Tuning a minibinder against a TfoX/Sxy family protein

The starting design is an 89-residue minibinder with an aspartate-rich tail followed by four helices. Its target is a TfoX/Sxy family protein from Chloroflexota, possibly a single domain of it. Structures here are computed, and every effect on binding is a prediction drawn from how the modelled interface is judged, with nothing measured.

Target: MRGDLVKLRNIGAKSAAKLADIGVTSSSQLAEMGAVEAYRRLRSQRDVNIAMLWALQGALLDLPWYDLPPDIKQALLDELAEQPSAPDAQF

Starting design: DDDDDDFDDDDDDANDDDNDSSGSKIQELLAMLKLLVREYLRARAAGKPISSAEALYAALSPRGQEAFDAMKKILGPRVLFRAIERLAA

In the tail, F7 rests against target A51, M52, A55 and W65. Helix 1 lies along the target stretch from L61 to I72, while I74 and L75 meet target Q57. Helix 4 sets R78, R82 and R86 against an acidic target helix bearing D71, D78 and E79.

Residues belong to the binder unless marked as the target's. Each mutant is built on and compared with the template, the best design so far.

1. Problem: What does L29M/L33V/V79I/L87K do? L29 contacts target L61, P69 and I72, L33 grazes target I72, V79 meets target A75, L76 and E79, and L87 touches target D71. Solution: Predicted affinity falls sharply, and the template stays. The model finds no reliable placement for the mutant. Reshaping several hydrophobic contacts at once may spoil the fit, but no single swap can be blamed.

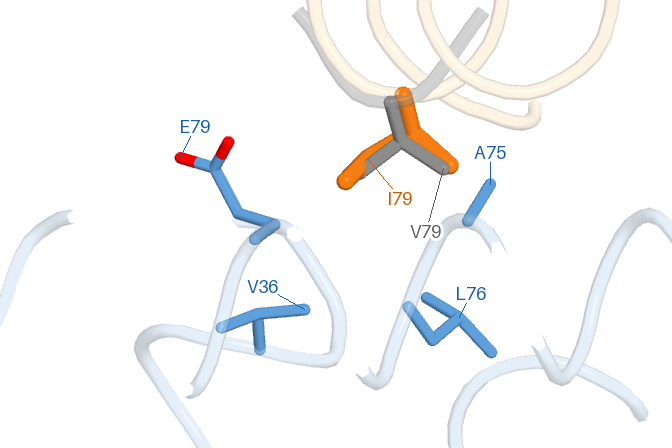
V79I beside target V36, A75, L76 and E79, with the old side chain gray, the new one orange and target residues blue. The close-ups each come from a single predicted structure, whose polar contacts are dashed; the text counts only contacts that most of the models share.

2. Problem: How does D3R/N19R/L87R fare? D3 and N19 have no lasting contacts, and L87 leans on target D71. Solution: Predicted affinity holds about level, so the swaps are dropped. R87 forms a salt bridge with target D71, which may be too exposed to water to add much.

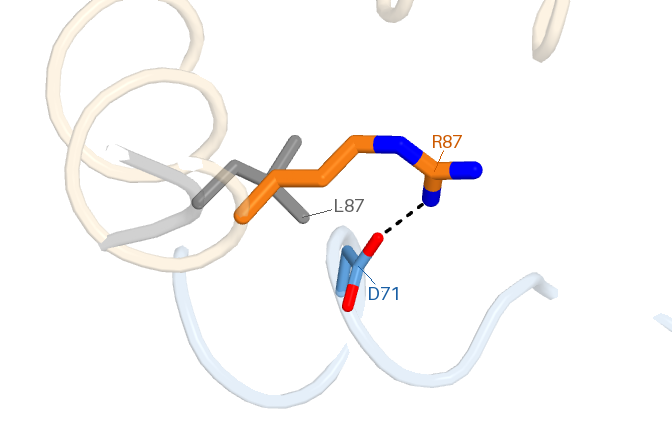
L87R next to target D71.

3. Problem: What comes of D9G/S22T/A83V? D9 has no regular partner, S22 touches target P64 and hydrogen-bonds to target D67, and A83 only brushes target D71, I72 and A75. Solution: Predicted affinity rises greatly, and this becomes the template. V83 nestles against target I72 and A75, T22 rests on target P64 and D67, and G9 grazes target W65. R86 also moves its salt bridge from target D78 to D71. Valine plausibly fills space that alanine leaves open, though the swaps share the credit.

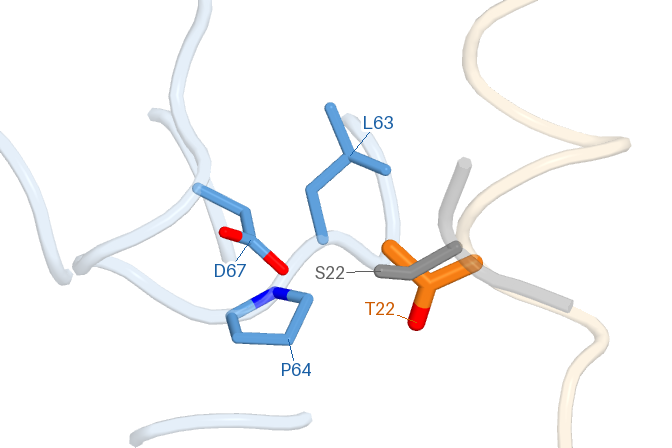
S22T with target L63, P64 and D67.

4. Problem: What about D3E/D6E/L29K/R78K? D3 is free, D6 skims target D47 and V48, L29 now sits lightly on target L61, L63, P69 and I72, and R78 pairs with target E79. Solution: The mutant is discarded after a steep fall in predicted affinity. No dependable pose emerges. The likeliest culprit is K29, which would put a charge among hydrophobic side chains.

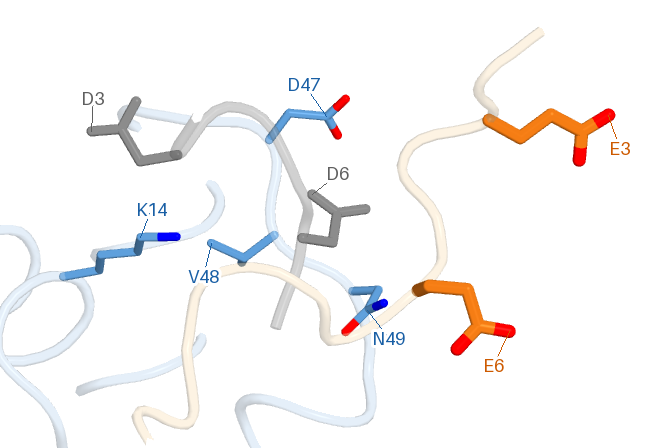
D6E and D3E, overlaid on the earlier design's pose, with target K14, D47, V48 and N49.

5. Problem: Where does D3S/D18M/K25R/R82L lead? D3 is free, and D18 grazes target R9. K25 forms a salt bridge with target D62, while R82 lies across target A75, D78, E79 and E82, pairing with E79. Solution: Predicted affinity falls a long way, leaving the template unchanged. R25 trades its salt bridge for a hydrogen bond to the backbone of target L61. L82 still touches target A75 and E79 but cannot offer the charge this acidic patch probably needs.

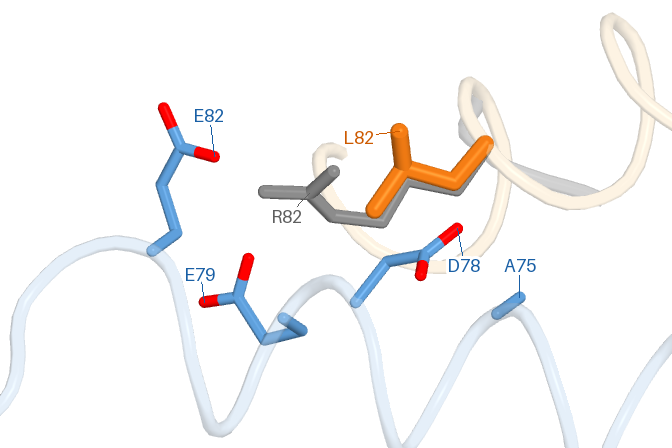
L82 in place of R82, near target A75, D78, E79 and E82.

6. Problem: What happens with D11R/R78Q/V79T/R82E? D11 touches target K14, V79 meets target L76 and E79, and both arginines form salt bridges with target E79. Solution: A large fall in predicted affinity rules it out. T79 hydrogen-bonds to target E79, but the salt bridges are gone, R11 loses contact, and E82 sits near the target's own E82. Lost attraction and new repulsion are the likely costs.

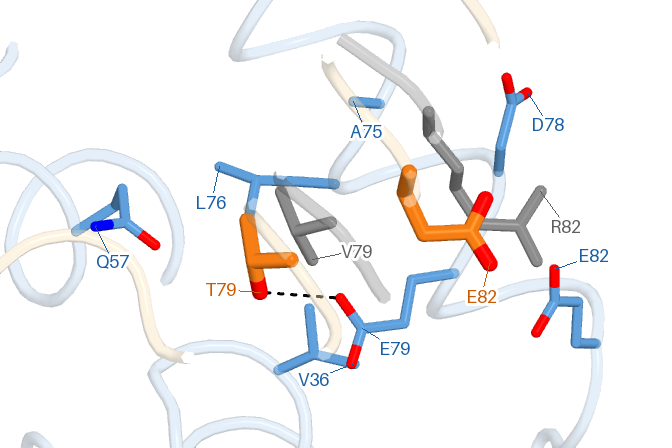
R82E and V79T facing target A75, L76, D78, E79 and E82.

7. Problem: What is the effect of D11R/D12N/L75Y/L87E? D11 touches target K14, D12 brushes target G12 and A13, L75 rests on target Q57 and L61, and L87 meets target D71. Solution: Predicted affinity falls heavily, and the template stands. The binder's placement becomes uncertain. Tyrosine may be too bulky, and R11 and E87 would each face a like charge.

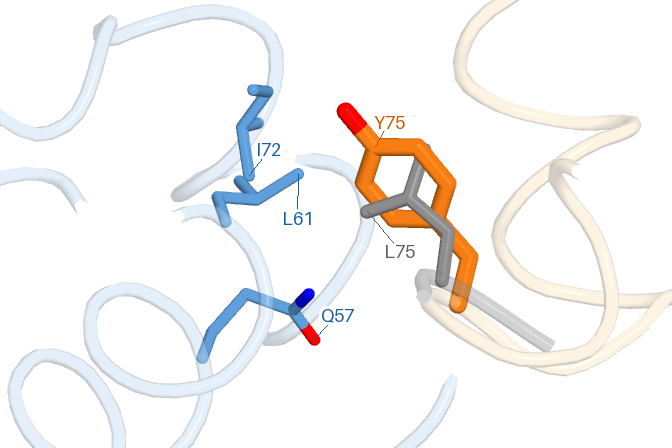
L75Y among target Q57, L61 and I72.

8. Problem: How does D3N/R82Q compare? D3 has no stable contact, while R82 spans the acidic patch around target E79. Solution: Here predicted affinity falls far, and neither swap is kept. N3 stays free, Q82 only skims the patch, and R86 shifts from target D71 to D78. Since position 3 changed harmlessly in mutant 2, losing R82 is the probable cause.

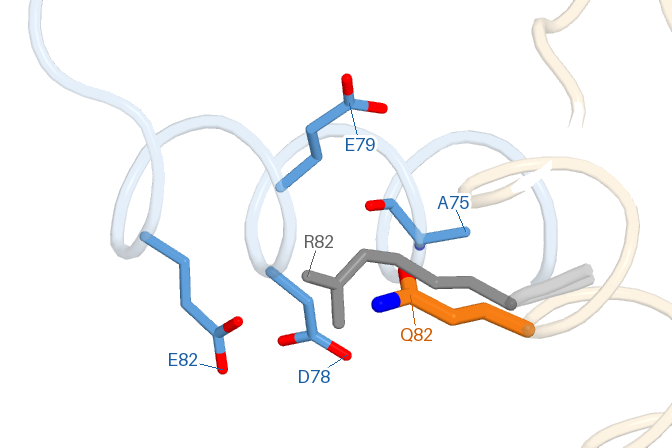
R82Q alongside target A75, D78, E79 and E82.

9. Problem: What follows from F7Y/L29I/R86Q? F7 sits against target A51, M52, A55 and W65, with a backbone hydrogen bond to target N49. L29 lightly touches the patch around target L61, and R86 pairs with target D71. Solution: The template survives, as predicted affinity falls substantially. Y7 loses target M52 and N49, I29 contacts target L61 and L63, and Q86 trades the salt bridge for a hydrogen bond to target D78. A poorer aromatic fit or the missing charge could be responsible.

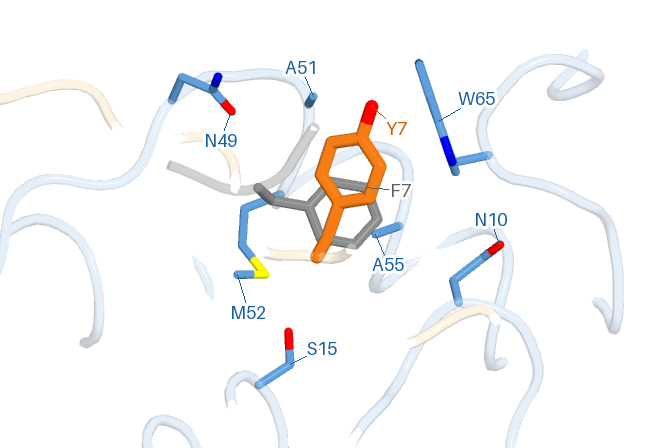
F7Y with target N49, A51, M52, A55 and W65.

10. Problem: What does D2E/D18A bring? D2 just reaches target K14, and D18 just reaches target R9. Solution: Predicted affinity is essentially unchanged, and the template is retained. E2 drifts free and A18 still grazes target R9, suggesting that these fringe charges contribute little.

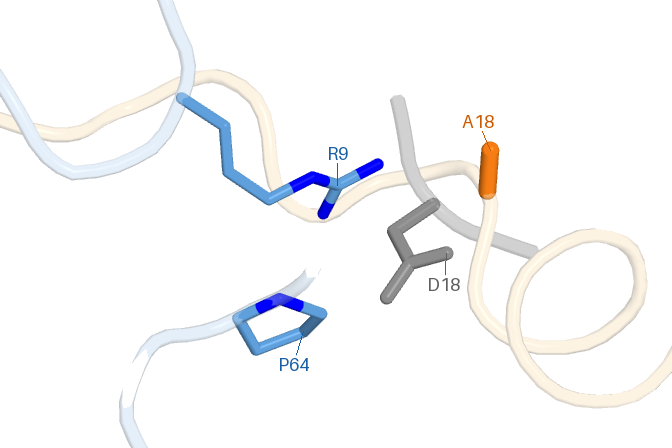
D18A near target R9 and P64.

11. Problem: How does K25N/R82M turn out? K25 forms a salt bridge with target D62, and R82 does so with target E79. Solution: Predicted affinity falls drastically, so both old residues stay. The model cannot settle on a pose. Removing positive charge from separate parts of the interface probably leaves too little to orient the binder.

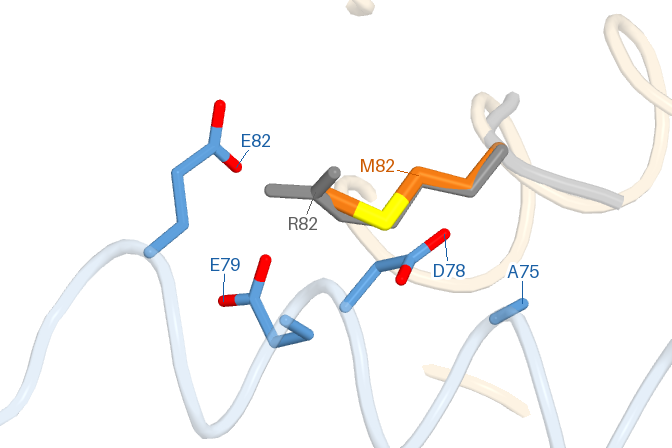
R82M by target A75, D78, E79 and E82.

12. Problem: What results from E54Q/G76Q? Neither E54 in helix 2 nor G76, in the loop before helix 4, has a consistent target contact. Solution: Predicted affinity rises, making this the template. Q76 hydrogen-bonds to the backbone of target A31 and E32 and rests on target G34, while Q54 touches target Q90. Glutamine at 76 seems to reach a surface that glycine cannot, although shedding the charge at 54 may help too.

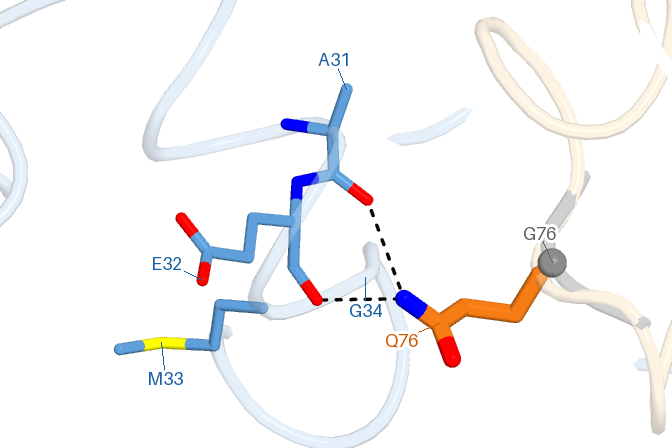
G76Q beside target A31, E32, M33 and G34.

13. Problem: What does D1N/D4P/N19R/I74L change? D1, D4 and N19 make no lasting contact. I74 touches target L60 and L61, and its backbone hydrogen-bonds to target Q57. Solution: The mutant takes over as template, because predicted affinity rises. L74 keeps target Q57 and L61 but leaves L60, and the other new residues stay free, so the contacts do not explain the gain. A less negative binder might suit this acidic target.

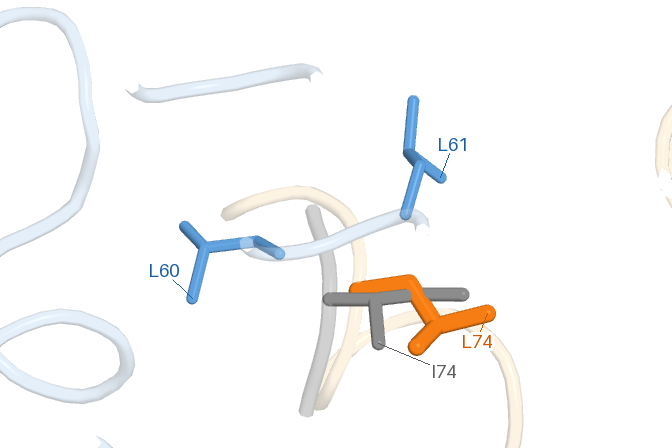
I74L against target L60 and L61.

14. Problem: Where does D10P/D69R land? Neither D10 in the tail nor D69 in helix 3 has a regular target partner. Solution: Predicted affinity hardly moves, and the swaps are set aside. P10 brushes target G12, R69 stays free, and D18 gains a salt bridge with target R9. Evidently, cutting negative charge does not always help.

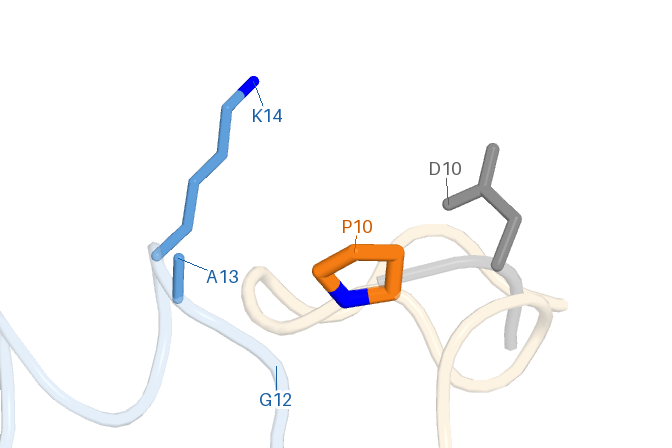
D10P near target G12, A13 and K14.

15. Problem: What do we get from D5P/A14E/K25R? D5 grazes target N49, A14 is free, and K25 pairs with target D62 while lying near target R9, a like charge. Solution: The template stays, with predicted affinity much the same. R25 keeps the salt bridge and adds a hydrogen bond to the backbone of target D62, while P5 and E14 are free. Either positive side chain seems workable, further implicating R82L in mutant 5.

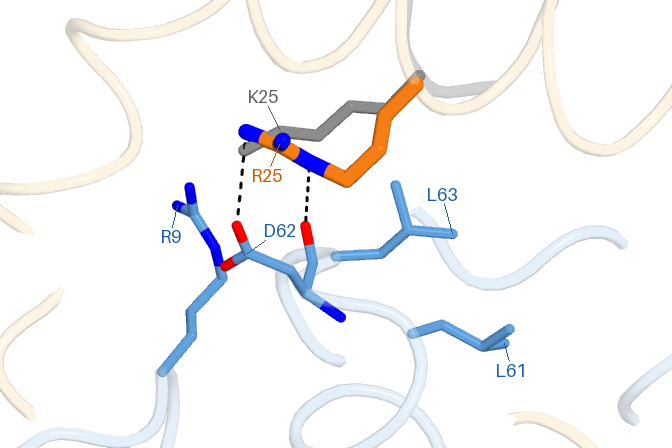
K25R with target R9, L61, D62 and L63.

16. Problem: How does D3P/Q54E/Q76A/L87V perform? D3 and, by now, Q54 lack stable contacts. Q76 hydrogen-bonds to the backbone of target E32 and touches target G34, and L87 meets target D71. Solution: Predicted affinity falls, and the mutant is not kept. The pose shifts, with V87 still on target D71, P4 reaching target W65, and A76 out of contact. This fits a useful role for Q76, though the restored charge at 54 may also count.

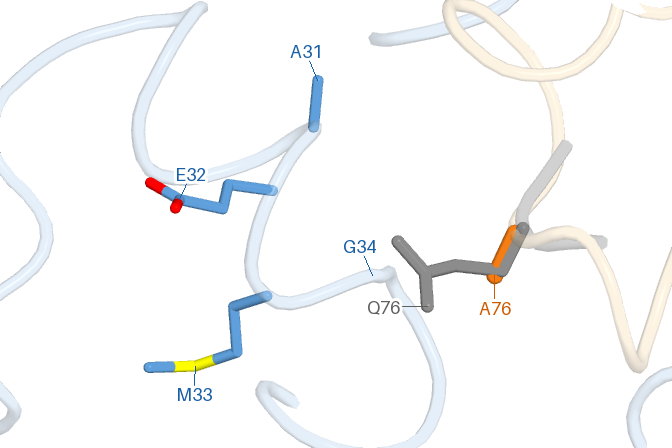
Q76A next to target A31, E32, M33 and G34.

The best design is mutant 13, carrying D1N/D4P/D9G/N19R/S22T/E54Q/I74L/G76Q/A83V. Its predicted affinity is far above the start's, and its interface is modelled with confidence.

Final design: NDDPDDFDGDDDDANDDDRDSTGSKIQELLAMLKLLVREYLRARAAGKPISSAQALYAALSPRGQEAFDAMKKLLQPRVLFRVIERLAA

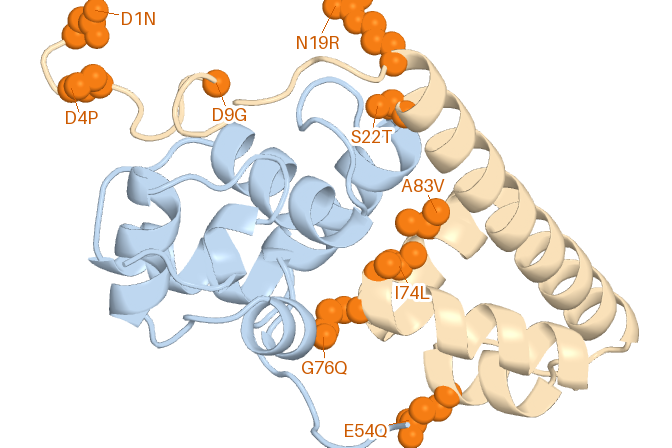
The final complex, with the target pale blue, the binder pale orange and side chains that differ from the start as orange spheres.

The predictions favor positive charge facing the target's acidic residues. R82, paired with target E79 and E82, has the strongest case, since every mutant replacing it fares much worse. It is supported by R78 at target E79, R86 at target D71, and lysine or arginine at 25 beside target D62.

They also favor well-fitted hydrophobic side chains: F7 by target M52 and W65, L29 and L74 on target L61, L75 and V83 on target I72, and V79 on target L76. At the edges, T22 rests on target P64 and D67, and Q76 offers a hydrogen bond to the backbone of target E32. Most of these preferences come from grouped swaps, so individual credit is uncertain.

The modelled results argue against neutral or acidic residues at 82 and, more tentatively, against charge at 29, extra bulk at 75 or a short side chain at 76. Several tail positions tolerate change, but new salt bridges at the rim bring no predicted gain.